The target is a DUF3617 family protein from Nitrospira sp., and the sequence below may be only one domain of it.

Target sequence: MQIYPCYWVFTIVSTLAFFPVSNSLAEEAIQQGQWRTTEEVLEMVNPLLAPEMIEKRKSTPMTVEFCVRSNSLETLLGVGKDKHGLCEGPINIGMGKISIQRTCTTGLGKSIQKIDGTYTPTRVERIREDTTDTPKGKIHMKTKAVIERIGGECKP

Starting binder: SKAKKILLKLRKKLEKTDGFMPAKEVSKYFKKVPKYLKKNPKNDDSLVDIVESLLEEMDDYSDDESEDSRISVEPIKQDVEFLIKKLD

Structure prediction before any mutation:
Amino acid sequence: MQIYPCYWVFTIVSTLAFFPVSNSLAEEAIQQGQWRTTEEVLEMVNPLLAPEMIEKRKSTPMTVEFCVRSNSLETLLGVGKDKHGLCEGPINIGMGKISIQRTCTTGLGKSIQKIDGTYTPTRVERIREDTTDTPKGKIHMKTKAVIERIGGECKP
Amino acid sequence: SKAKKILLKLRKKLEKTDGFMPAKEVSKYFKKVPKYLKKNPKNDDSLVDIVESLLEEMDDYSDDESEDSRISVEPIKQDVEFLIKKLD
């Protein structure tokens, strides 16, 4: 008969010895597929908007459905490579926690971005706070979002 | 005004849409508006700032990783109605 016990022992030991070691946990943190964000406005200060509009925005959650084609949580959060402006500051993602604070140059002016939250491969819960200095005053937005994988295949 | 005409077209499309609309399609309407607002010196600079803020938000949802994003229309309807009233 053969030496199957030796091969099986090595296979089992190799499997048990494989702890996932990631060079960057943020880049392999989530699964691809169809996702949904539900975003609720917790706080909004905008001197350009009527108070009635602010109140309606705070009472009307935004839902976005989208296809995720990357395993990167930074990309999912929109803090990866930035096509629209320069952002600088710490991005700390790992061990199921998100802590981001960046300063971005935007079309409206200098913006300070804070993102704090938790994640699993299929679900992100985060608080985002953006404060932008404009000539007309400060614009401030604080939002809570649940970003959740709802399927393995993207909708067309 | 051309800016108002674009917003009226978007409003009409939003009114016929049930629930969700492609973010890229909404962004295409809004991208045209700041140019026409800037050409009319009677327009308040804050209107340009508002539209550019909306564009920045939608570009986050319609970038390379989420080209087929679909957003709920109700908040967009509210923003469009506000902008149309400011242009009256």
């Amino acid at each position: 008969m053969q030496i199957y016990p030796c091969y099986w022992v090595f296979t089992i030991v190799s499997t048990l010895a494989f702890f996932p070691v990631s060079n960057s946990l943020a880049e392999e943190a989530i699964q691809q597929g169809q996702w949904r964000t539900t975003e609720e406005v917790l706080e909004m200060v905008n001197p350009l908007l009527a108070p009635e509009m602010i109140e309606k925005r705070k009472s009307t959650p935004m839902t976005v459905e989208f296809c995720v084609r990357s395993n990167s949580l930074e990309t999912l959060l929109g803090v990866g490579k930035d096509k629209h402006g320069l952002c600088e500051g710490p991005i700390n993602i790992g061990m199921g926690k998100i802590s981001i604070q960046r300063t971005c140059t935007t079309g409206l002016g200098k913006s300070i971005q804070k993102i704090d939250g938790t994640y699993t491969p299929t679900r992100v819960e985060r608080i985002r706070e953006d404060t932008t200095d404009t000539p007309k005053g400060k614009i401030h937005m604080k939002t809570k979002a649940v970003i959740e994988r709802i399927g393995g295949e993207c909708k067309p | 005004s051309k800016a108002k005409k674009i917003l009226l077209k978007l409003r009409k499309k939003l009114e016929k849409t049930d629930g969700f609309m492609p973010a890229k399609e909404v962004s295409k309407y809004f991208k045209k508006v700041p140019k026409y607002l800037k050409k009319n010196p009677k327009n308040d600079d804050s209107l340009v700032d508002i539209v550019e803020s909306l564009l920045e938000e939608m570009d986050d949802y319609s970038d390379d990783e989420s080209e087929d994003s679909r957003i709920s229309v109700e908040p967009i309807k509210q923003d469009v109605e506000f902008l149309i009233k400011k242009l009256d």

All structures and outcomes here are computed by structure prediction, and nothing has been measured in the lab.

The first mutant carries R to K at position 11 of the binder, in helix 1. Assuming the binder acquires this mutation, the complex with the target is predicted to be more stable, so K11 is carried forward. The contacts don't really explain why. Neither R11 nor K11 steadily touches the target, and both are positively charged. The differences show up in helix 3 instead: the binder's D49 now forms a salt bridge with the target's K136, and I50 reaches the target's M53, while D59 lets go of the target's H84. Whether K11 causes any of that is unclear.

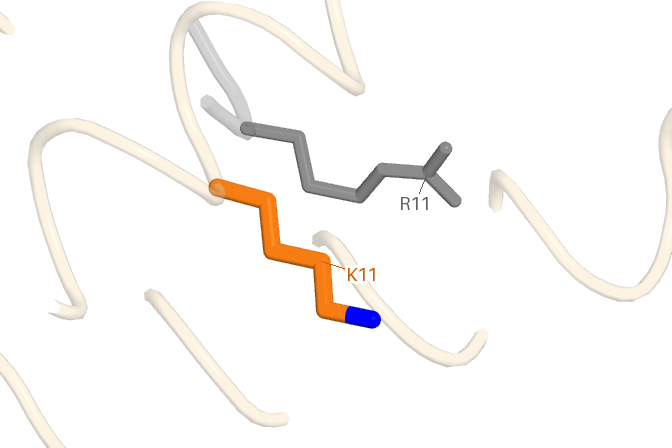
Close-up of R to K at position 11, with the old side chain in gray and the new one in orange; target residues are shown in blue, but none is close enough to be drawn here. In every panel, a dashed line is a polar contact in that particular model; the description keeps to bonds found in a majority of the models.

The next mutant has two mutations in the binder's strand 2: R to K at position 70 and I to V at position 71. Against the incumbent, the pair is predicted to leave an unchanged binder, so neither is kept. Position 70 meets the target through a backbone-to-backbone hydrogen bond with the target's E65, and K70 still makes it. I71 sits against the target's V64; V71 does too, and also touches the target's M62. Valine is a little smaller than isoleucine but just as greasy, which probably explains why so little changes.

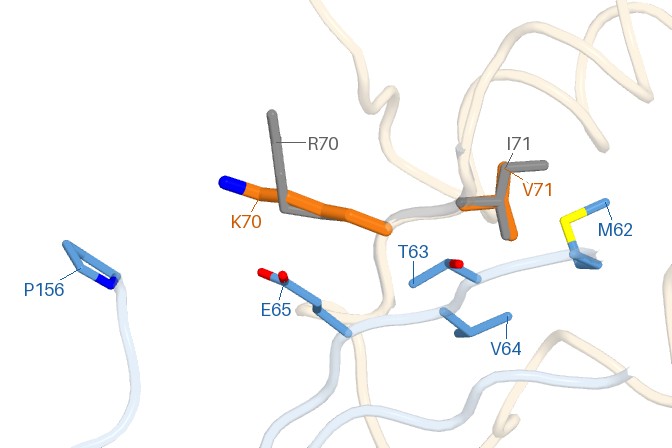
Close-up of R to K at position 70 and I to V at position 71, with the target's M62, T63, V64, E65 and P156 drawn.

Now R to H at position 70 in strand 2, together with F to M at position 82 in helix 4. I assessed the two as a pair, and the binder is predicted to underperform the incumbent, so both are dropped. H70 keeps the backbone hydrogen bond with the target's E65. F82 lies against the target's A50, E52 and M53; M82 keeps E52 and M53, gains K56 and loses A50. Over in helix 3, the binder's D49 also loses its contact with the target's K136. Swapping an aromatic ring for a flexible chain may be what hurts, but the pair can't be split from this result alone.

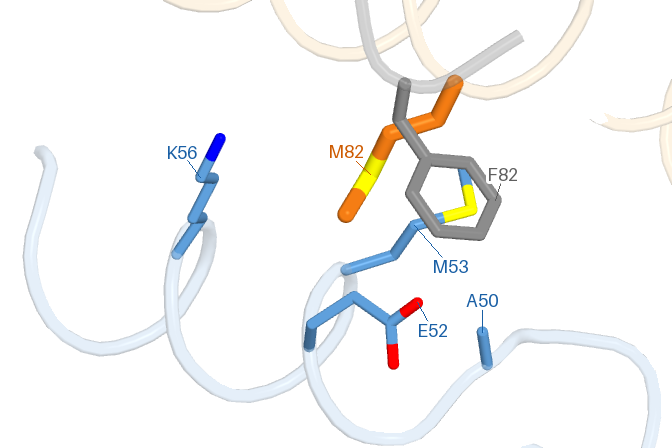
Close-up of F to M at position 82, with the target's A50, E52, M53 and K56 drawn.

The following mutant combines E to Y at position 65, in the loop before strand 2, with Q to F at position 78 in helix 4. Assuming the binder acquires both, the complex is predicted to be far more stable, and both are carried forward. E65 touches only the target's T75, whereas Y65 lies against the target's T37, V64 and F66. Q78 has a hydrogen bond to the target's T60 and a contact with K56. F78 gives up that hydrogen bond but covers the target's E52, M53 and K56. The likely reason is that two polar side chains become aromatic ones beside largely nonpolar surface. How much each contributes is unknown.

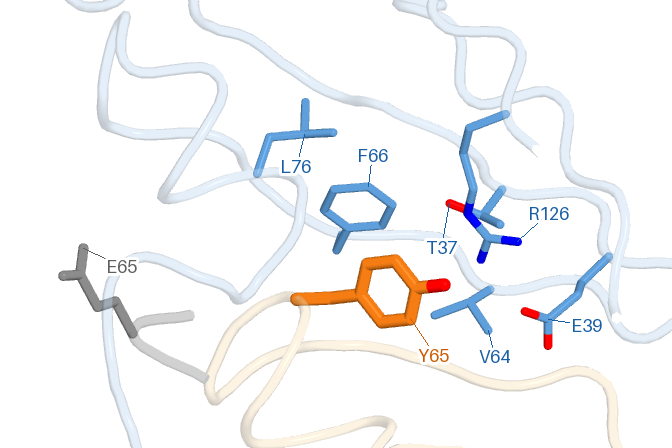
Close-up of E to Y at position 65, with the old binder laid onto the new pose and the target's T37, E39, V64, F66, L76 and R126 drawn.

Next, I to V at position 71 in strand 2 is tried on its own. Against the new incumbent, this mutation is predicted to leave the binder about as good as before, so I71 stays. V71 keeps the target's V64 and adds M62, as it does in the earlier pair. Elsewhere, the binder's S53 loses its hydrogen bond to the target's N46, and L54 loses the target's M53 while L83 picks it up. The likeliest reading is that two similar nonpolar side chains do the same job here.

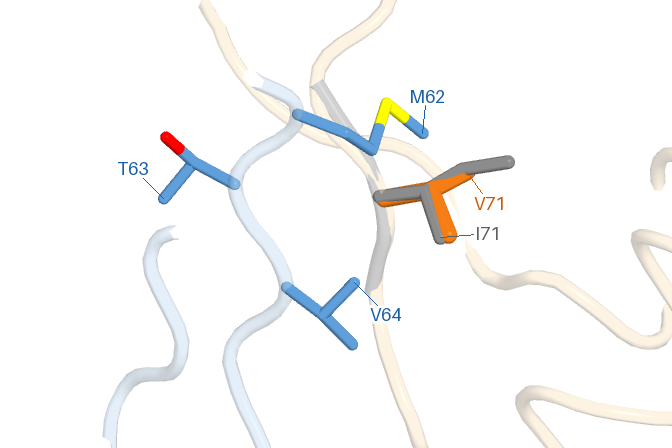
Close-up of I to V at position 71, with the target's M62, T63 and V64 drawn.

The next mutant is D to Y at position 49, in helix 3. Assessed against the incumbent, it is predicted to underperform, so D49 stays. D49 touches the target's L48 and K136 and forms a salt bridge with K136. Y49 still touches both residues, but it has no negative charge, so the salt bridge is gone. The binder's S53, further along the same helix, also loses its contacts with the target's N46, L48 and L49. The lost charge pairing is a plausible cause: extra aromatic surface doesn't seem to make up for it.

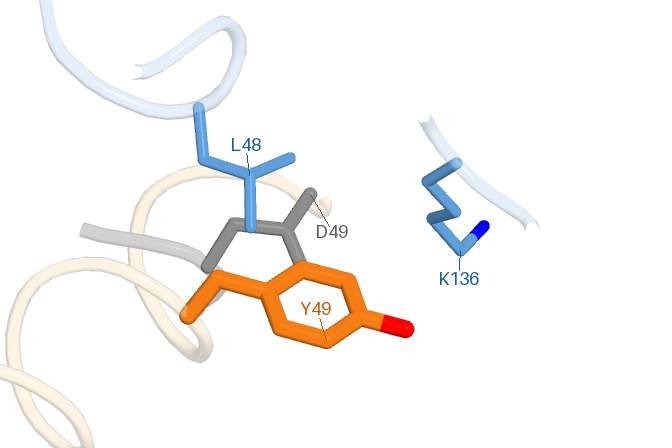
Close-up of D to Y at position 49, with the target's L48 and K136 drawn.

Then come D to S at position 60, near the end of helix 3, and S to Q at position 69, in the loop before strand 2. Assuming the binder acquires both, the complex is predicted to be as stable as before, and neither is kept. D60 only grazes the target's K83, and S60 doesn't touch the target steadily at all. S69 skims the target's V64, E65 and F66, while Q69 settles against V64. The binder's Y65 shifts as well, trading the target's T37 and V64 for C67, V68 and T75. Both positions start with weak contacts, which probably leaves little to lose.

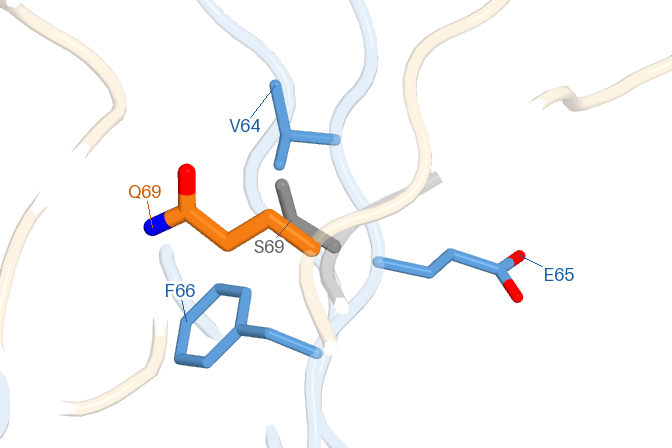
Close-up of S to Q at position 69, with the target's V64, E65 and F66 drawn.

The next pair is E to F at position 57 in helix 3 and S to V at position 69 in the loop. Against the incumbent, it is predicted to leave a poorer binder, so both are rejected. E57 forms a salt bridge with the target's R57; F57 has no charge to offer and merely brushes the target's M141. V69 actually gains firmer contact with the target's V64 and F66. The lost salt bridge is therefore the likelier culprit, though the two mutations aren't tested apart.

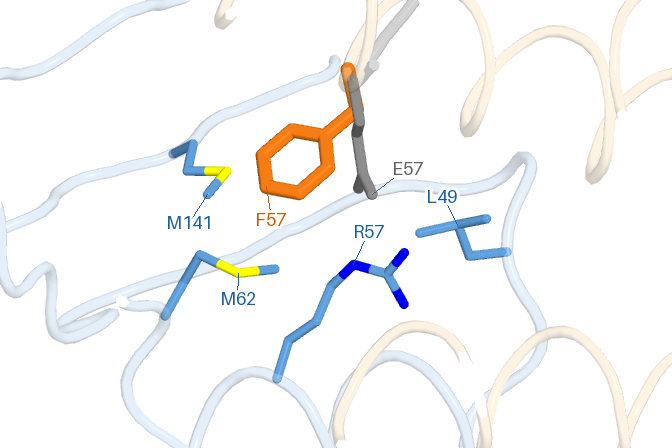
Close-up of E to F at position 57, with the target's L49, R57, M62 and M141 drawn.

Now two mutations in helix 4: P to I at position 75 and F to Y at position 82. Assessed together, they are predicted to outperform the incumbent, and both are carried forward. P75 touches only the target's M62, while I75 also reaches R57 and T60. Y82 keeps the target's A50 and M53 but loses E52. Next door, the binder's E74 gains a salt bridge with the target's K56 and a contact with T60. The larger nonpolar side chain at 75 may well help, and Y82 at least keeps an aromatic ring in place, but credit belongs to the pair.

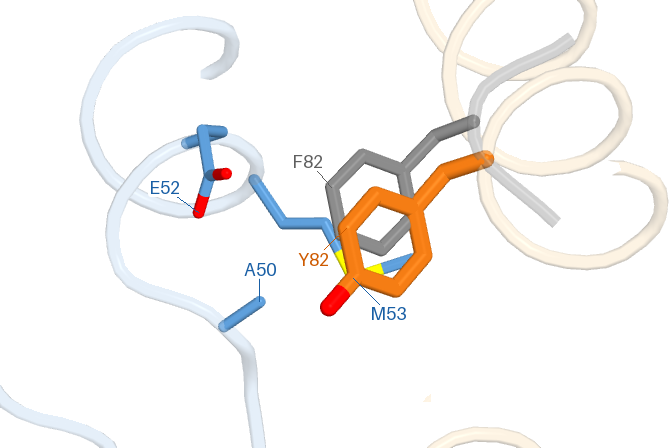
Close-up of F to Y at position 82, with the target's A50, E52 and M53 drawn.

Next come R to Y at position 70 in strand 2 and D to V at position 79 in helix 4. Assuming the binder acquires both, the complex is predicted to be far less stable, so both are dropped. The model can't settle on how this mutant docks, so there are no new contacts to trust. What is at stake is clear from the incumbent: R70 has its backbone hydrogen bond with the target's E65, and D79 has a salt bridge with the target's R57 as well as contact with M53. V79 can't form a salt bridge, which may matter a lot, but the pair leaves Y70's share open.

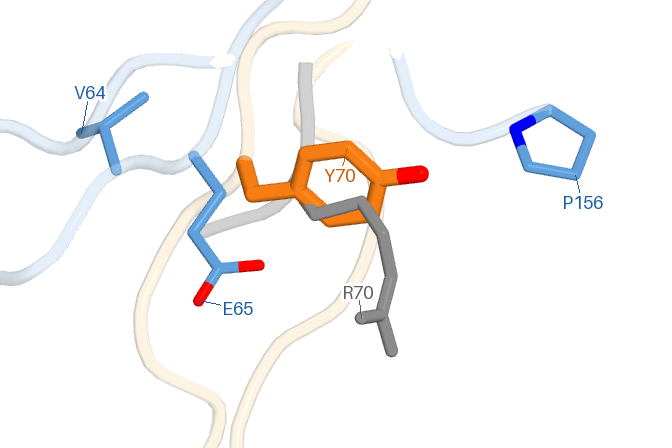
Close-up of R to Y at position 70, with the mutant laid onto the earlier design's pose and the target's V64, E65 and P156 drawn.

The following mutant has M to Y at position 58 in helix 3 and R to K at position 70 in strand 2. Against the incumbent, it is predicted to leave an essentially unchanged binder, and neither mutation is kept. Neither M58 nor Y58 has steady contact with the target, so a bigger ring there gains nothing visible. K70 again keeps both the positive charge and the backbone hydrogen bond with the target's E65.

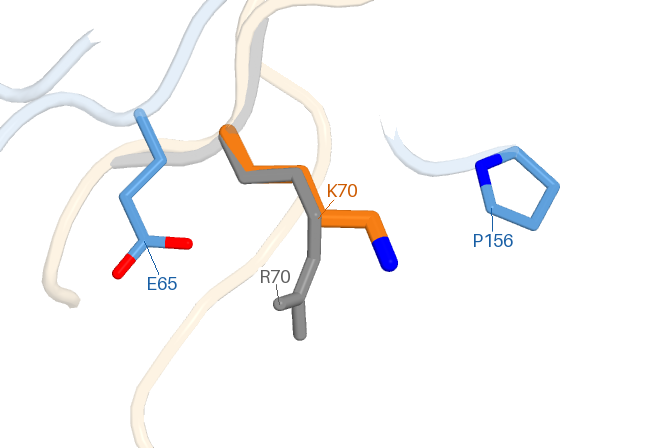
Close-up of R to K at position 70, with the target's E65 and P156 drawn.

Next up are E to I at position 56 in helix 3 and S to I at position 69 in the loop. Assessed as a pair, they are predicted to perform like the incumbent, so neither is kept. Both E56 and I56 sit against the target's L108. S69 and I69 alike only skim the target's V64, E65 and F66. The binder's Y61 does lose its contact with the target's M62. With the direct contacts otherwise the same, a similar result is no surprise.

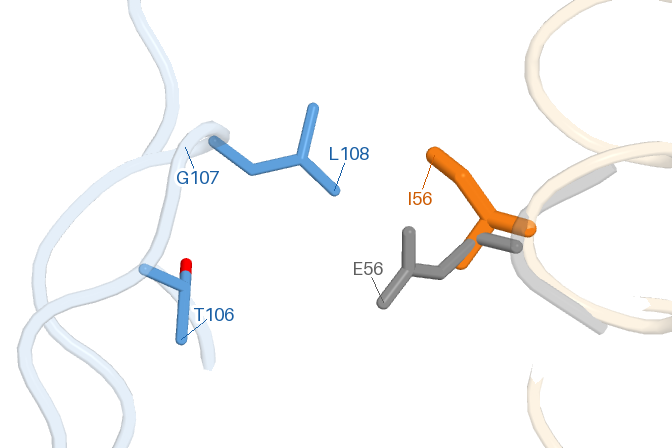
Close-up of E to I at position 56, with the target's T106, G107 and L108 drawn.

A single mutation follows: E to K at position 74, in helix 4. Assuming the binder acquires it, the complex is predicted to be about as stable as before, so E74 stays. That is interesting, because E74 has a salt bridge with the target's K56 and K74 can't: both are positively charged. K74 keeps only the contact with the target's T60. This salt bridge seems to carry little weight in the prediction, and the contacts don't say why.

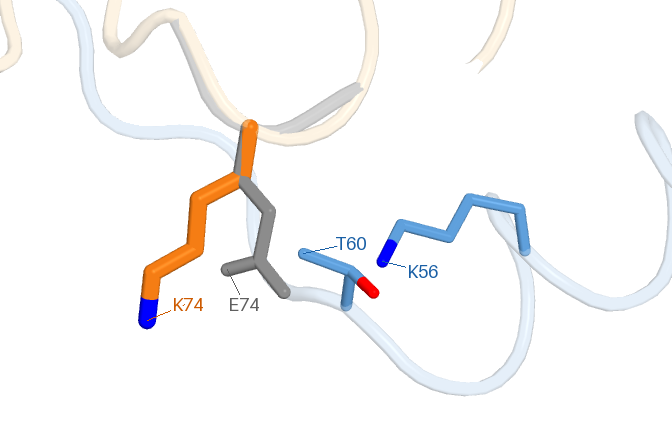
Close-up of E to K at position 74, with the target's K56 and T60 drawn.

The next pair is E to Q at position 52 in helix 3 and R to Q at position 70 in strand 2. Against the incumbent, it is predicted to leave the binder no better and no worse, and neither is kept. E52 just grazes the target's L108, and Q52 loses even that. Q70 has no positive charge, yet the backbone hydrogen bond with the target's E65 remains. The charge at position 70 is probably not essential.

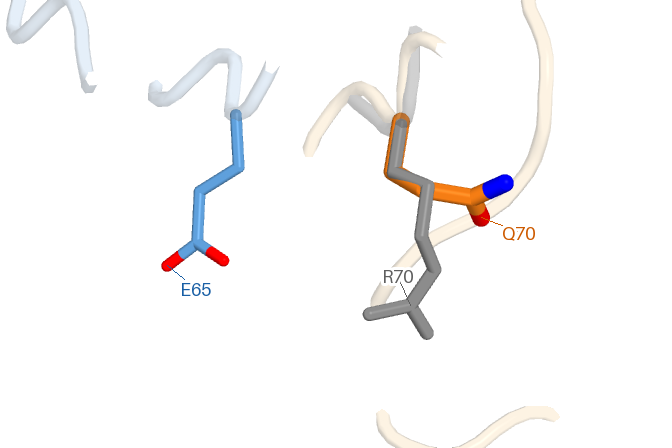
Close-up of R to Q at position 70, with the target's E65 drawn.

Finally, I to V at position 71 in strand 2 is tested again, now on the improved helix 4. Assessed alone, it is predicted to match the incumbent, so I71 stays. Both side chains rest against the target's V64, and once more the two similar nonpolar residues look interchangeable.

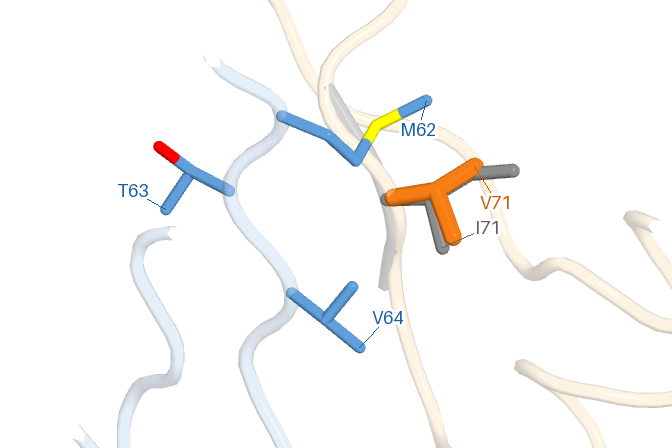
Close-up of I to V at position 71, with the target's M62, T63 and V64 drawn.

That leaves the mutant with K11, Y65, I75, F78 and Y82 as the overall best, predicted to be far better than the starting binder.

Final binder: SKAKKILLKLKKKLEKTDGFMPAKEVSKYFKKVPKYLKKNPKNDDSLVDIVESLLEEMDDYSDDYSEDSRISVEIIKFDVEYLIKKLD

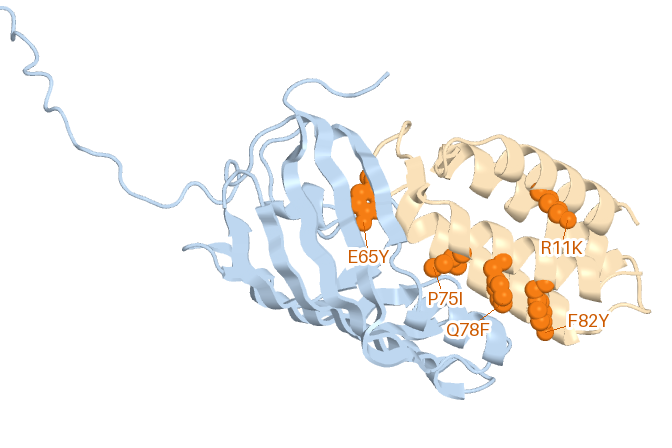
The whole final complex, with the target in pale blue, the binder in pale orange, and the side chains that differ from the start as orange spheres.

So what does this target seem to want? The predictions favor a binder that covers nonpolar surface and places negative charges opposite the target's lysine and arginine.

On helix 4, positions 75, 78 and 82 do much of the covering, around the target's A50, M53, T60 and M62. They favor a larger nonpolar side chain at 75 and aromatics at 78 and 82. Position 65, in the loop, also favors an aromatic, against the target's V64 and F66. These preferences all come from paired mutations, so the individual shares are uncertain.

For charge, keep D49 facing the target's K136; that is the clearest case, because D49Y is tested alone. Keeping E57 and D79 near the target's R57 also looks wise, though each was replaced alongside another mutation. Not every salt bridge matters equally: losing the one at E74 costs nothing noticeable in the prediction.

In strand 2, position 71 accepts isoleucine or valine against the target's V64. Position 70 works mainly through its backbone, and lysine or glutamine does as well as arginine there; tyrosine appears only in the failed pair with D79V, so it's a risk rather than a proven fault. Position 69 tolerates glutamine or isoleucine with little effect.

What to avoid, then, is trading the acids at 49, 57 or 79 for uncharged side chains, even greasy ones, or giving up the aromatic ring at 82. And don't expect much from the spots that hardly touch the target, such as 52, 58 and 60: changes there leave the prediction about where it was. K11 is the odd one out, a predicted gain with no direct contact to explain it.